Substitutions in a minibinder against a Symbiobacterium TY-Chap protein

The target was the TY-Chap central domain-containing protein from Symbiobacterium.

Target sequence: MNKAEMYYEYLKEEGYVPRYDSDGDIVFKVEGLTYLLFASEDDEPFFRLCLPNIWKVESAAERERALAAACRVNAEIKVVKLHLVEDNVWASVEMLIDPPEGFKPVFDRALKIVRLGAERFVSYMNTPVQ

Starting binder sequence: SEDEEDARLLALGMTTVKARKKEEKYDQSPETQGGNANILKVIVDKRAELLAKGWSLEELEAEVRRKFAEIEAEKEKAKQ

Modelled complex:
Amino acid sequence: MNKAEMYYEYLKEEGYVPRYDSDGDIVFKVEGLTYLLFASEDDEPFFRLCLPNIWKVESAAERERALAAACRVNAEIKVVKLHLVEDNVWASVEMLIDPPEGFKPVFDRALKIVRLGAERFVSYMNTPVQ
Amino acid sequence: SEDEEDARLLALGMTTVKARKKEEKYDQSPETQGGNANILKVIVDKRAELLAKGWSLEELEAEVRRKFAEIEAEKEKAKQ
């Protein structure tokens, strides 16, 4: 059973509704949010769970605010990485897990962490600079 | 080739070209349209509103879970 199949079966066992996208990575929804679980890359210990496109940056000034907010969240919340992809912010949890099955006991926490990071980032974007 | 470059990038612990292209493609994907940004804004705005009314963070988390459970139940019922 390869890593992608292991992730897919685990998500089904836990009550999620996963599907494969065109690249062989895994997509699933929780409370309306769409998560991407990278699974097709040839990097066996690497685990990467993302909330893509959590904020669209529409100006240079907004980009500066987004970078500051991302840096702040990255410092405050363990494991999470807020980063830009072109004009959109992503929240990612990236871990090295060996053997790969070791993701199971930490998955629920990883899911909460990536969502917390995304929510905290959006909260900071909505808060006037003080 | 892209495969050869990605093998070198992986050996160095770096993001692959394939992964970057995936991210850029996803930026414009129908799978994310109308999606995460809008939902997160609603969640964060509602949390701020309830906090201003004196709700605890624990009460907020419970209410958000309850609302989404209702939404999922209605979606499942509609599929029947």

All structures and outcomes described here came from computation, and none was measured by experiment.

1. The first trial made the substitution Asn36Phe in helix 3 of the starting binder. Asn36 had lain against target Leu33 and Thr34 and hydrogen-bonded to the backbone of Thr34 and Pro52. Upon this substitution, the complex was predicted to form far less readily. Phe36 touched only target Leu33, the binder shifted, and its Ala37 lost contact with target Asn53 and Ile54. A bulky ring probably could not replace an amide that paired with the target backbone. The starting design was kept.

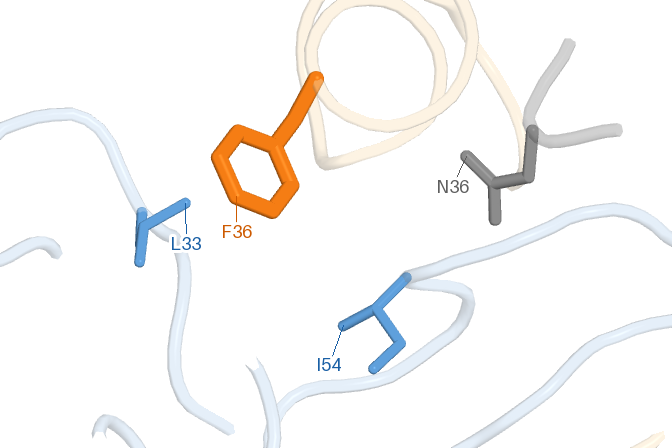
Asn36Phe near target Leu33 and Ile54, with the old side chain in gray, the new one in orange and target residues in blue. The close-ups each come from a single predicted structure, whose polar contacts are dashed; the text goes by what most predictions agree on, which may be fewer bonds.

2. Leu10Arg in helix 1 was combined with Asp27Ser in helix 2. Leu10 had touched target Glu41 and Asp43, and Asp27 had hydrogen-bonded to target Asn88. Carrying both substitutions, the modelled complex appeared more stable than the starting one, and this became the best design so far. Arg10 lay against target Asp42 and Asp43 and bonded to the Asp42 backbone. Ser27 hydrogen-bonded to target Asn53 and Trp90 while staying against Asn88. Adding a positive charge and removing a negative one plausibly suited this acidic surface, although neither change was tested alone.

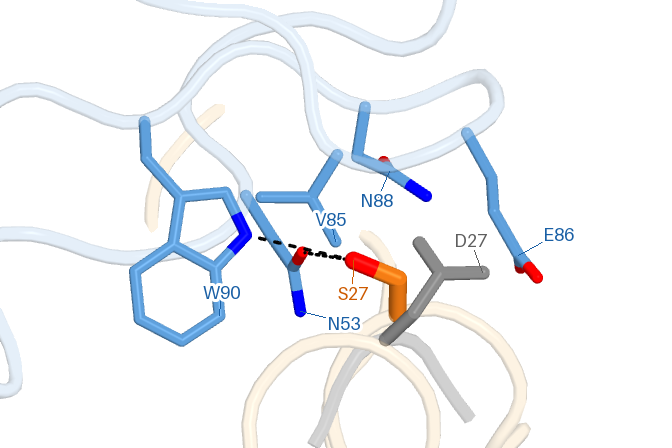
Asp27Ser among target Asn53, Val85, Glu86, Asn88 and Trp90.

3. Leu40Phe altered a helix 3 residue that sat among target Leu33, Ile54, Ala118, Glu119 and Val122. The variant was predicted to bind worse than the best design so far and was dropped. Phe40 kept those neighbours and also reached target Leu51 and Arg115, but binder Val44 came away from target Glu119. This largely hydrophobic pocket probably fitted leucine better than a larger, rigid ring, despite the added contacts.

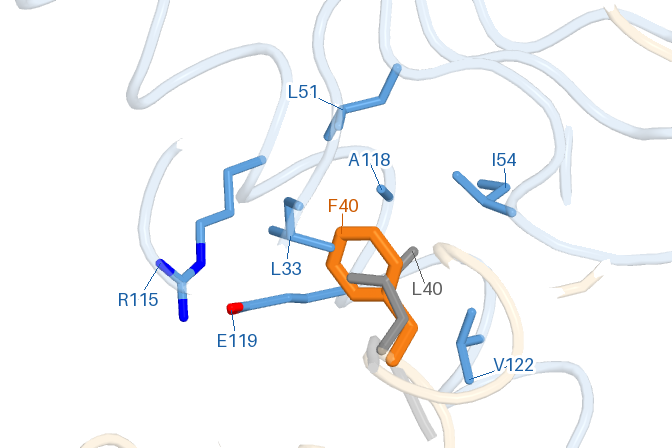
Leu40Phe among target Leu33, Leu51, Ile54, Arg115, Ala118, Glu119 and Val122.

4. Gln28Lys was paired with Leu40Tyr. Gln28, in helix 2, had hydrogen-bonded to target Glu86, and Leu40 had filled the pocket just described. With the best design so far as the baseline, the pair sharply lowered predicted affinity and was not kept. Lys28 formed a salt bridge with target Glu86, while Tyr40 touched target Leu33, Ile54 and Val122 but not Ala118 or Glu119. Binder Tyr26 also left target Pro52. A poor fit of the large, polar-tipped ring would agree with trial 3, though this trial did not separate the substitutions.

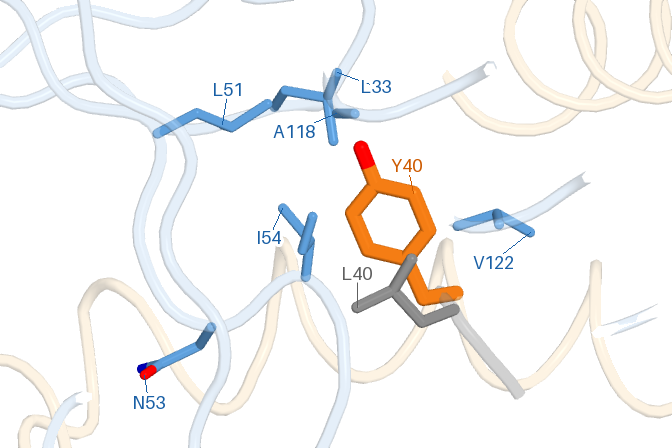
Leu40Tyr with target Leu33, Leu51, Asn53, Ile54, Ala118 and Val122.

5. Gln33Glu and Ile39Thr were made together. Gln33, in a binder loop, had only grazed target Asn53, Lys56 and Asn88, and Ile39 in helix 3 had rested on target Leu33. The resulting complex was expected to be about as tight as with the best design so far, which stayed in place. Glu33 found no lasting partner. Thr39 touched target Gly32 and Leu33 and hydrogen-bonded to the Gly32 backbone, perhaps making up for its smaller hydrophobic surface.

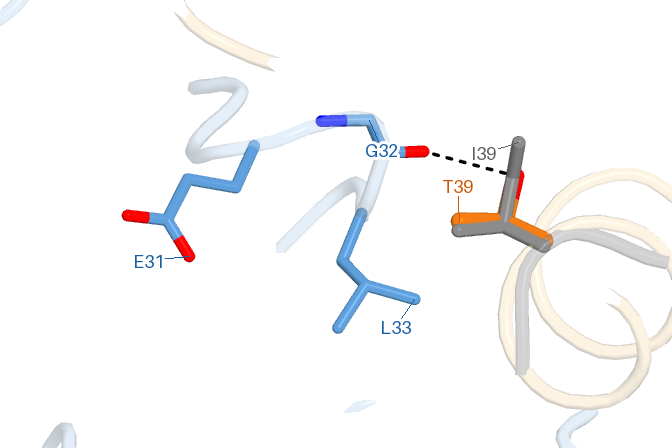
Ile39Thr beside target Glu31, Gly32 and Leu33.

6. Glu72Lys reversed the charge of a helix 4 residue that had only brushed target Gly32. Upon this substitution, the complex was predicted to form about as readily as before, and Glu72 was retained. Lys72 made no persistent contact with the target, suggesting that the position contributed little in this design.

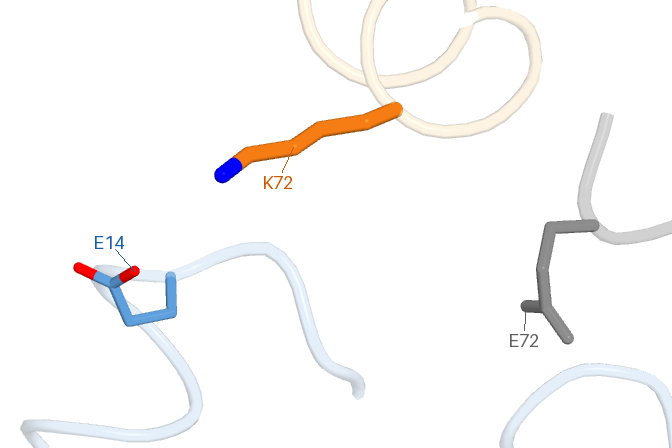
Glu72Lys shown with target Glu14.

7. Gln33Glu was next tried alone, at the loop position that skimmed target Asn53, Lys56 and Asn88. Carrying it, the modelled complex appeared as stable as that of the best design so far, and the substitution was left out. This time Glu33 formed a salt bridge with target Lys56. Such a pair at the edge of an interface may gain little, because water already solvates both charges well.

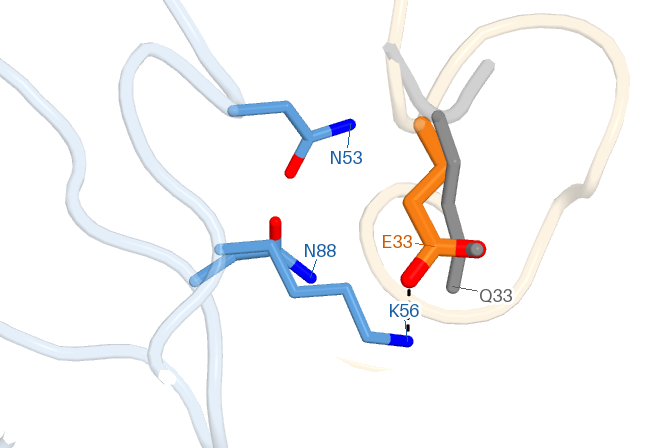
Gln33Glu near target Asn53, Lys56 and Asn88.

8. Gln33Tyr put an aromatic ring in place of the same lightly engaged glutamine. The variant was predicted to bind much like the best design so far and was not adopted. The backbone of Tyr33 hydrogen-bonded to target Asn53, while binder Thr32 lost its own backbone bond to that residue. One bond seemed to have replaced another, with little role for the side chain.

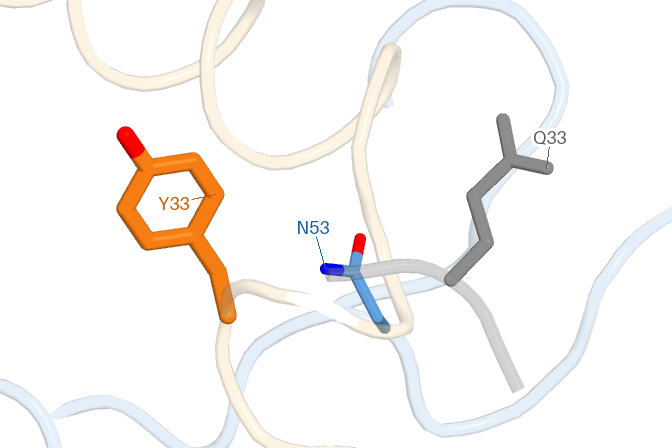
Gln33Tyr beside target Asn53.

9. Ser27Ala removed the hydroxyl from a residue that hydrogen-bonded to target Asn53 and Trp90 and lay against Asn88. Relative to the best design so far, predicted affinity stayed near baseline, and Ser27 was kept. Ala27 preserved the packing and backbone bond with target Asn88, and binder Thr32 gained a hydrogen bond to target Asn53. The serine's side-chain bonds thus seemed dispensable. Any benefit from this position in trial 2 more likely came from small size or the loss of aspartate's charge.

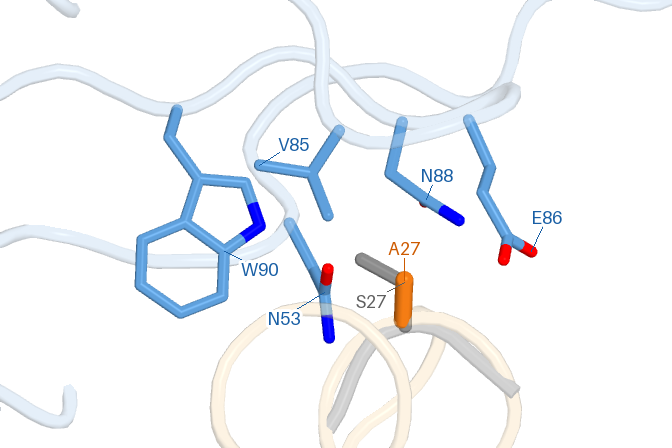
Ser27Ala among target Asn53, Val85, Glu86, Asn88 and Trp90.

10. Glu24Ala removed a helix 2 carboxylate that lay against the like-charged target Glu86. The complex was computed to be about as tight as with the best design so far, so the substitution was not carried forward. Ala24 scarcely reached target Val85 and Glu86. Relief of repulsion may have been offset by lost packing, or the repulsion may have been weak to begin with.

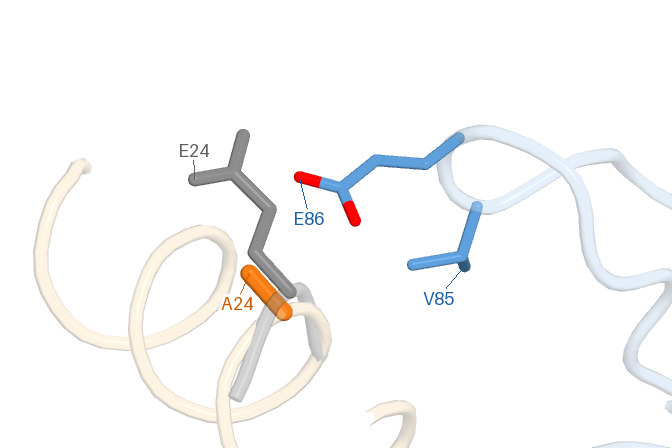
Glu24Ala near target Val85 and Glu86.

11. Lys41Leu in helix 3 was combined with Arg65Ser in helix 4. The old residues had made only marginal contact, Lys41 with target Val122 and Arg65 with target Glu31. Upon these substitutions, the complex was predicted to form less readily, and both were discarded. Neither new residue held on to the target. The binder shifted, and its Ser27 lost the bond to target Trp90 and the packing against Asn88. The slight original contacts did not explain the result, and neither substitution could be singled out.

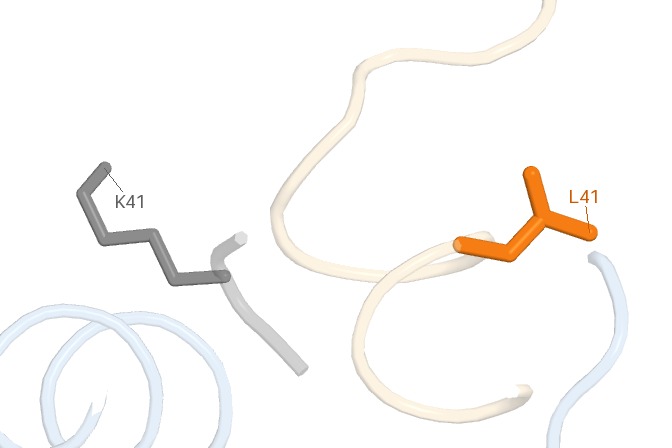
Lys41Leu, with no target residue close enough to be drawn.

12. Phe68Val shortened a helix 4 side chain that had leaned on target Glu31. Carrying it, the modelled complex appeared more stable, and the variant became the best design so far. Val68 hardly reached target Glu31 and Gly32, but binder Arg65 now lay against Glu31, and binder Glu72 formed a salt bridge with target Lys29. Removing the ring probably let these charged helix 4 residues settle against oppositely charged partners.

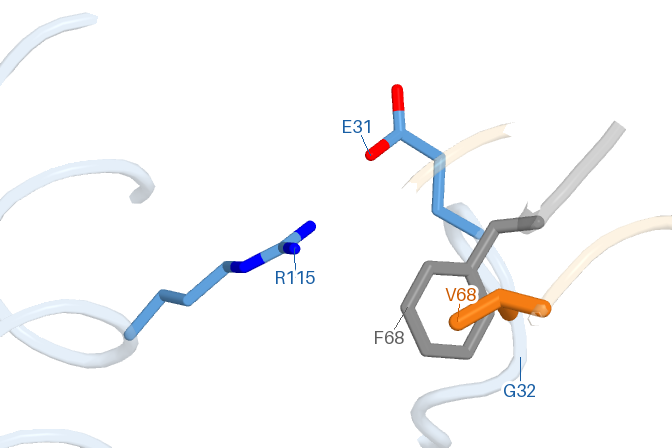
Phe68Val with target Glu31, Gly32 and Arg115.

13. Lys25Phe and Gln28Ser both altered helix 2, where Lys25 had formed a salt bridge with target Asp23 and Gln28 a hydrogen bond with target Glu86. The variant was predicted to bind about as well as the best design so far and was set aside. Neither new residue engaged the target steadily, although binder Lys22, Tyr26 and Ser27 picked up contacts. The lost polar interactions were probably peripheral, or were compensated by these neighbours.

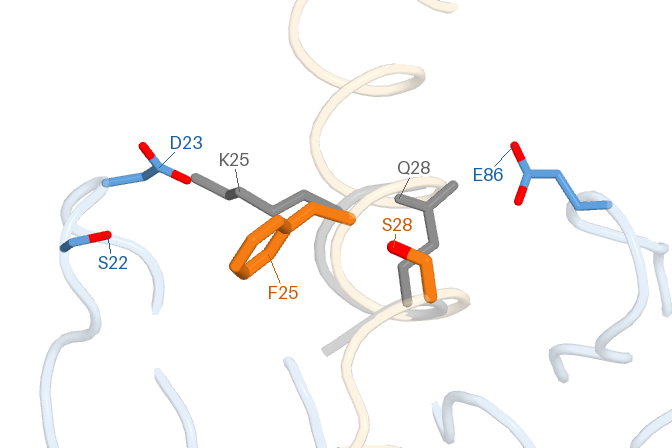
Lys25Phe and Gln28Ser near target Ser22, Asp23 and Glu86.

14. Glu23Pro was paired with Ile39Glu. Glu23, in helix 2, had formed a salt bridge with target Arg48 and rested on Val85 and Trp90, while Ile39 had covered target Gly32 and Leu33. Against the best design so far, the pair greatly lowered predicted affinity and was rejected. Pro23 retained only target Val85, and Glu39 only target Gly32. The binder moved, and its Arg10 lost target Asp42 and Asp43. The missing salt bridge, a helix disturbed by proline and a charge beside target Leu33 could each have contributed.

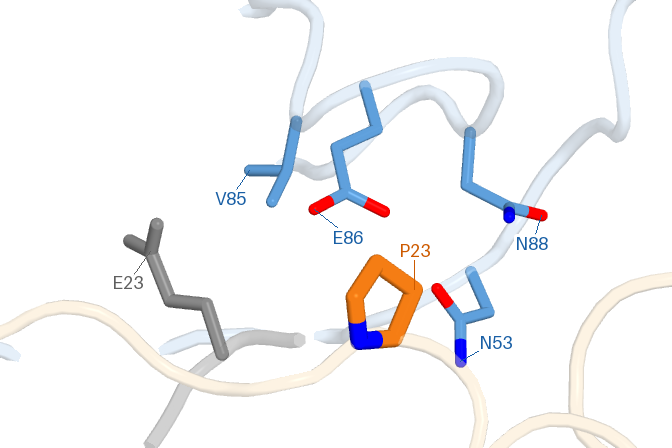
Glu23Pro with target Asn53, Val85, Glu86 and Asn88.

15. Lys46Leu changed a helix 3 residue that had no regular partner on the target. The complex was expected to be neither appreciably tighter nor looser than with the best design so far, and Lys46 stayed. Leu46 also remained out of contact, which probably explained the lack of effect.

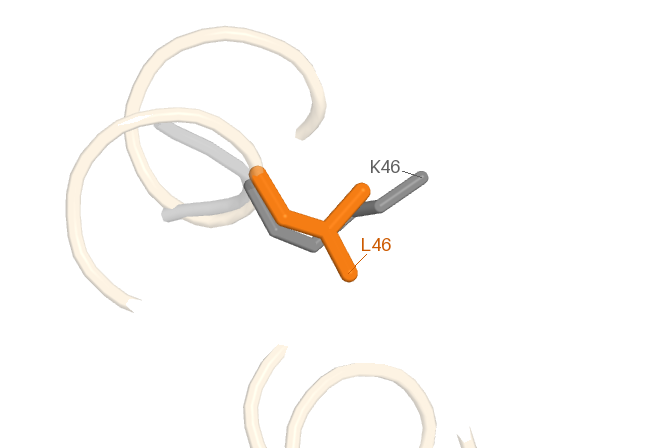
Lys46Leu, with no target residue near enough to show.

16. Asn36Asp and Ile39His were made together in helix 3. Asn36 had touched target Leu33 and bonded to the backbone of Thr34 and Pro52, and Ile39 had lain on target Gly32 and Leu33. Upon these substitutions, the complex was predicted to form far less readily, and neither was kept. Asp36 held the bond to target Thr34 but lost Pro52, and His39 lost target Leu33. Binder Thr32 and Ala37 both lost backbone bonds to target Asn53. Aspartate lacks the amide hydrogen that a backbone carbonyl needs, a likely cause, though His39 may have shared responsibility.

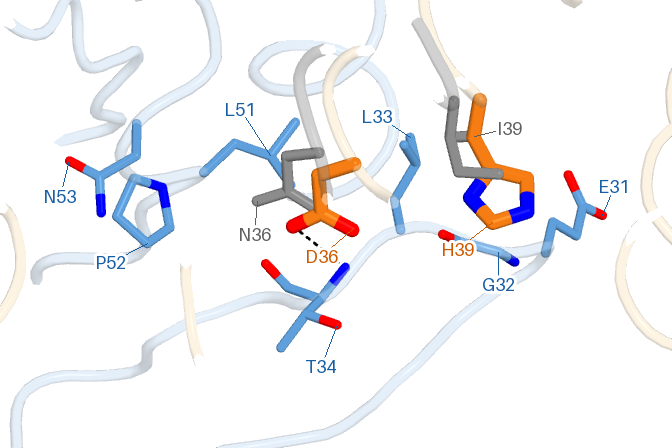
Asn36Asp and Ile39His with target Gly32, Leu33, Thr34, Pro52 and Asn53.

17. Ala37Leu enlarged a helix 3 residue that touched target Ile54 and shared a backbone hydrogen bond with target Asn53. Carrying it, the modelled complex appeared about as stable as that of the best design so far, and Ala37 was retained. Leu37 lay against target Ile54 and Trp55, and binder Lys41 also reached Trp55, but the backbone bond was gone. The added packing may simply have balanced that loss.

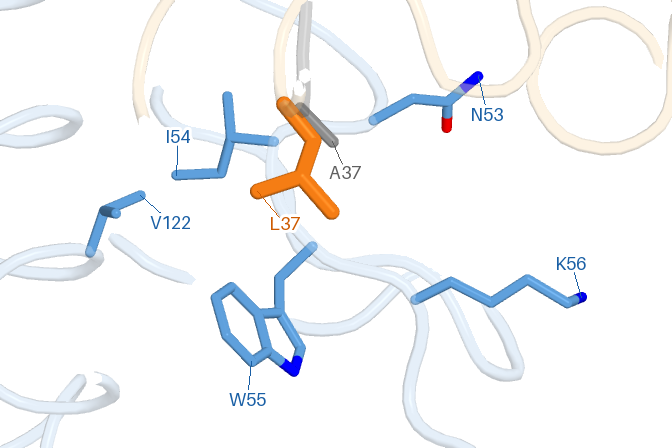
Ala37Leu near target Asn53, Ile54, Trp55, Lys56 and Val122.

18. Gln28Lys was tried alone, replacing the glutamine that hydrogen-bonded to target Glu86. With the best design so far as the baseline, predicted affinity was essentially unchanged, and Gln28 was kept. Lys28 touched target Glu86 without forming a salt bridge. This tolerance pointed to Leu40Tyr as the likelier cause of the loss in trial 4, although the binder had since acquired Val68.

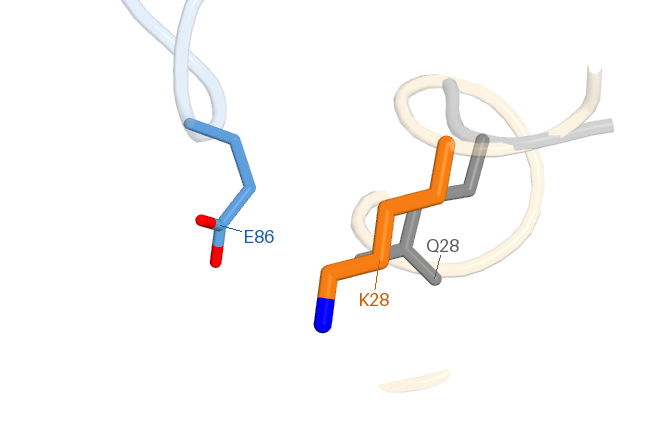
Gln28Lys beside target Glu86.

The best design overall carried Leu10Arg, Asp27Ser and Phe68Val. It was predicted to bind far better than the starting design, and its interface was modelled with confidence.

Final binder sequence: SEDEEDARLRALGMTTVKARKKEEKYSQSPETQGGNANILKVIVDKRAELLAKGWSLEELEAEVRRKVAEIEAEKEKAKQ

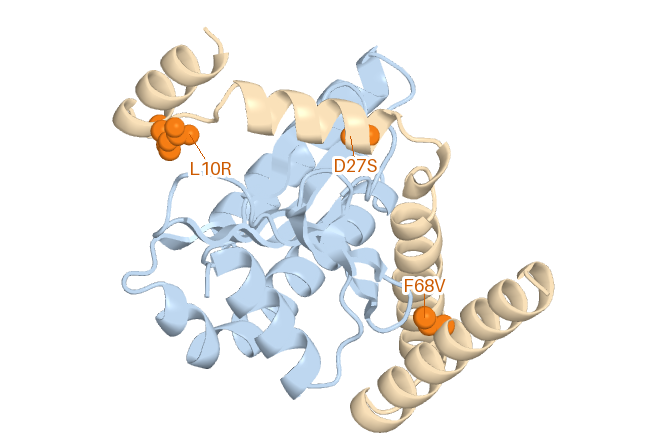
The whole final complex, with the target in pale blue, the binder in pale orange and the side chains that differ from the start as orange spheres.

The predictions favored a binder anchored by helix 3, with an asparagine at position 36 to hydrogen-bond to the backbone of target Thr34 and Pro52, and a leucine at position 40 in the pocket lined by target Leu33, Ile54, Ala118 and Val122. Binder position 39 accepted isoleucine or threonine, both of which kept contact with target Leu33. In helix 2, binder Lys22 paired with target Asp21, Asp23 and Asp25, binder Glu23 paired with target Arg48, and binder Tyr26 lay on target Leu36, Pro52 and Trp90, although none of these was varied alone.

The predictions also favored arginine at binder position 10, beside the target's acidic loop, together with a small neutral residue at 27, and valine over phenylalanine at 68. They disfavored aromatic rings at 36 and 40, as well as the pairs Asn36Asp with Ile39His, Glu23Pro with Ile39Glu, and Lys41Leu with Arg65Ser. Binder positions 24, 25, 28, 33, 37, 46 and 72 tolerated substitution but offered no predicted gain, even where a new contact appeared.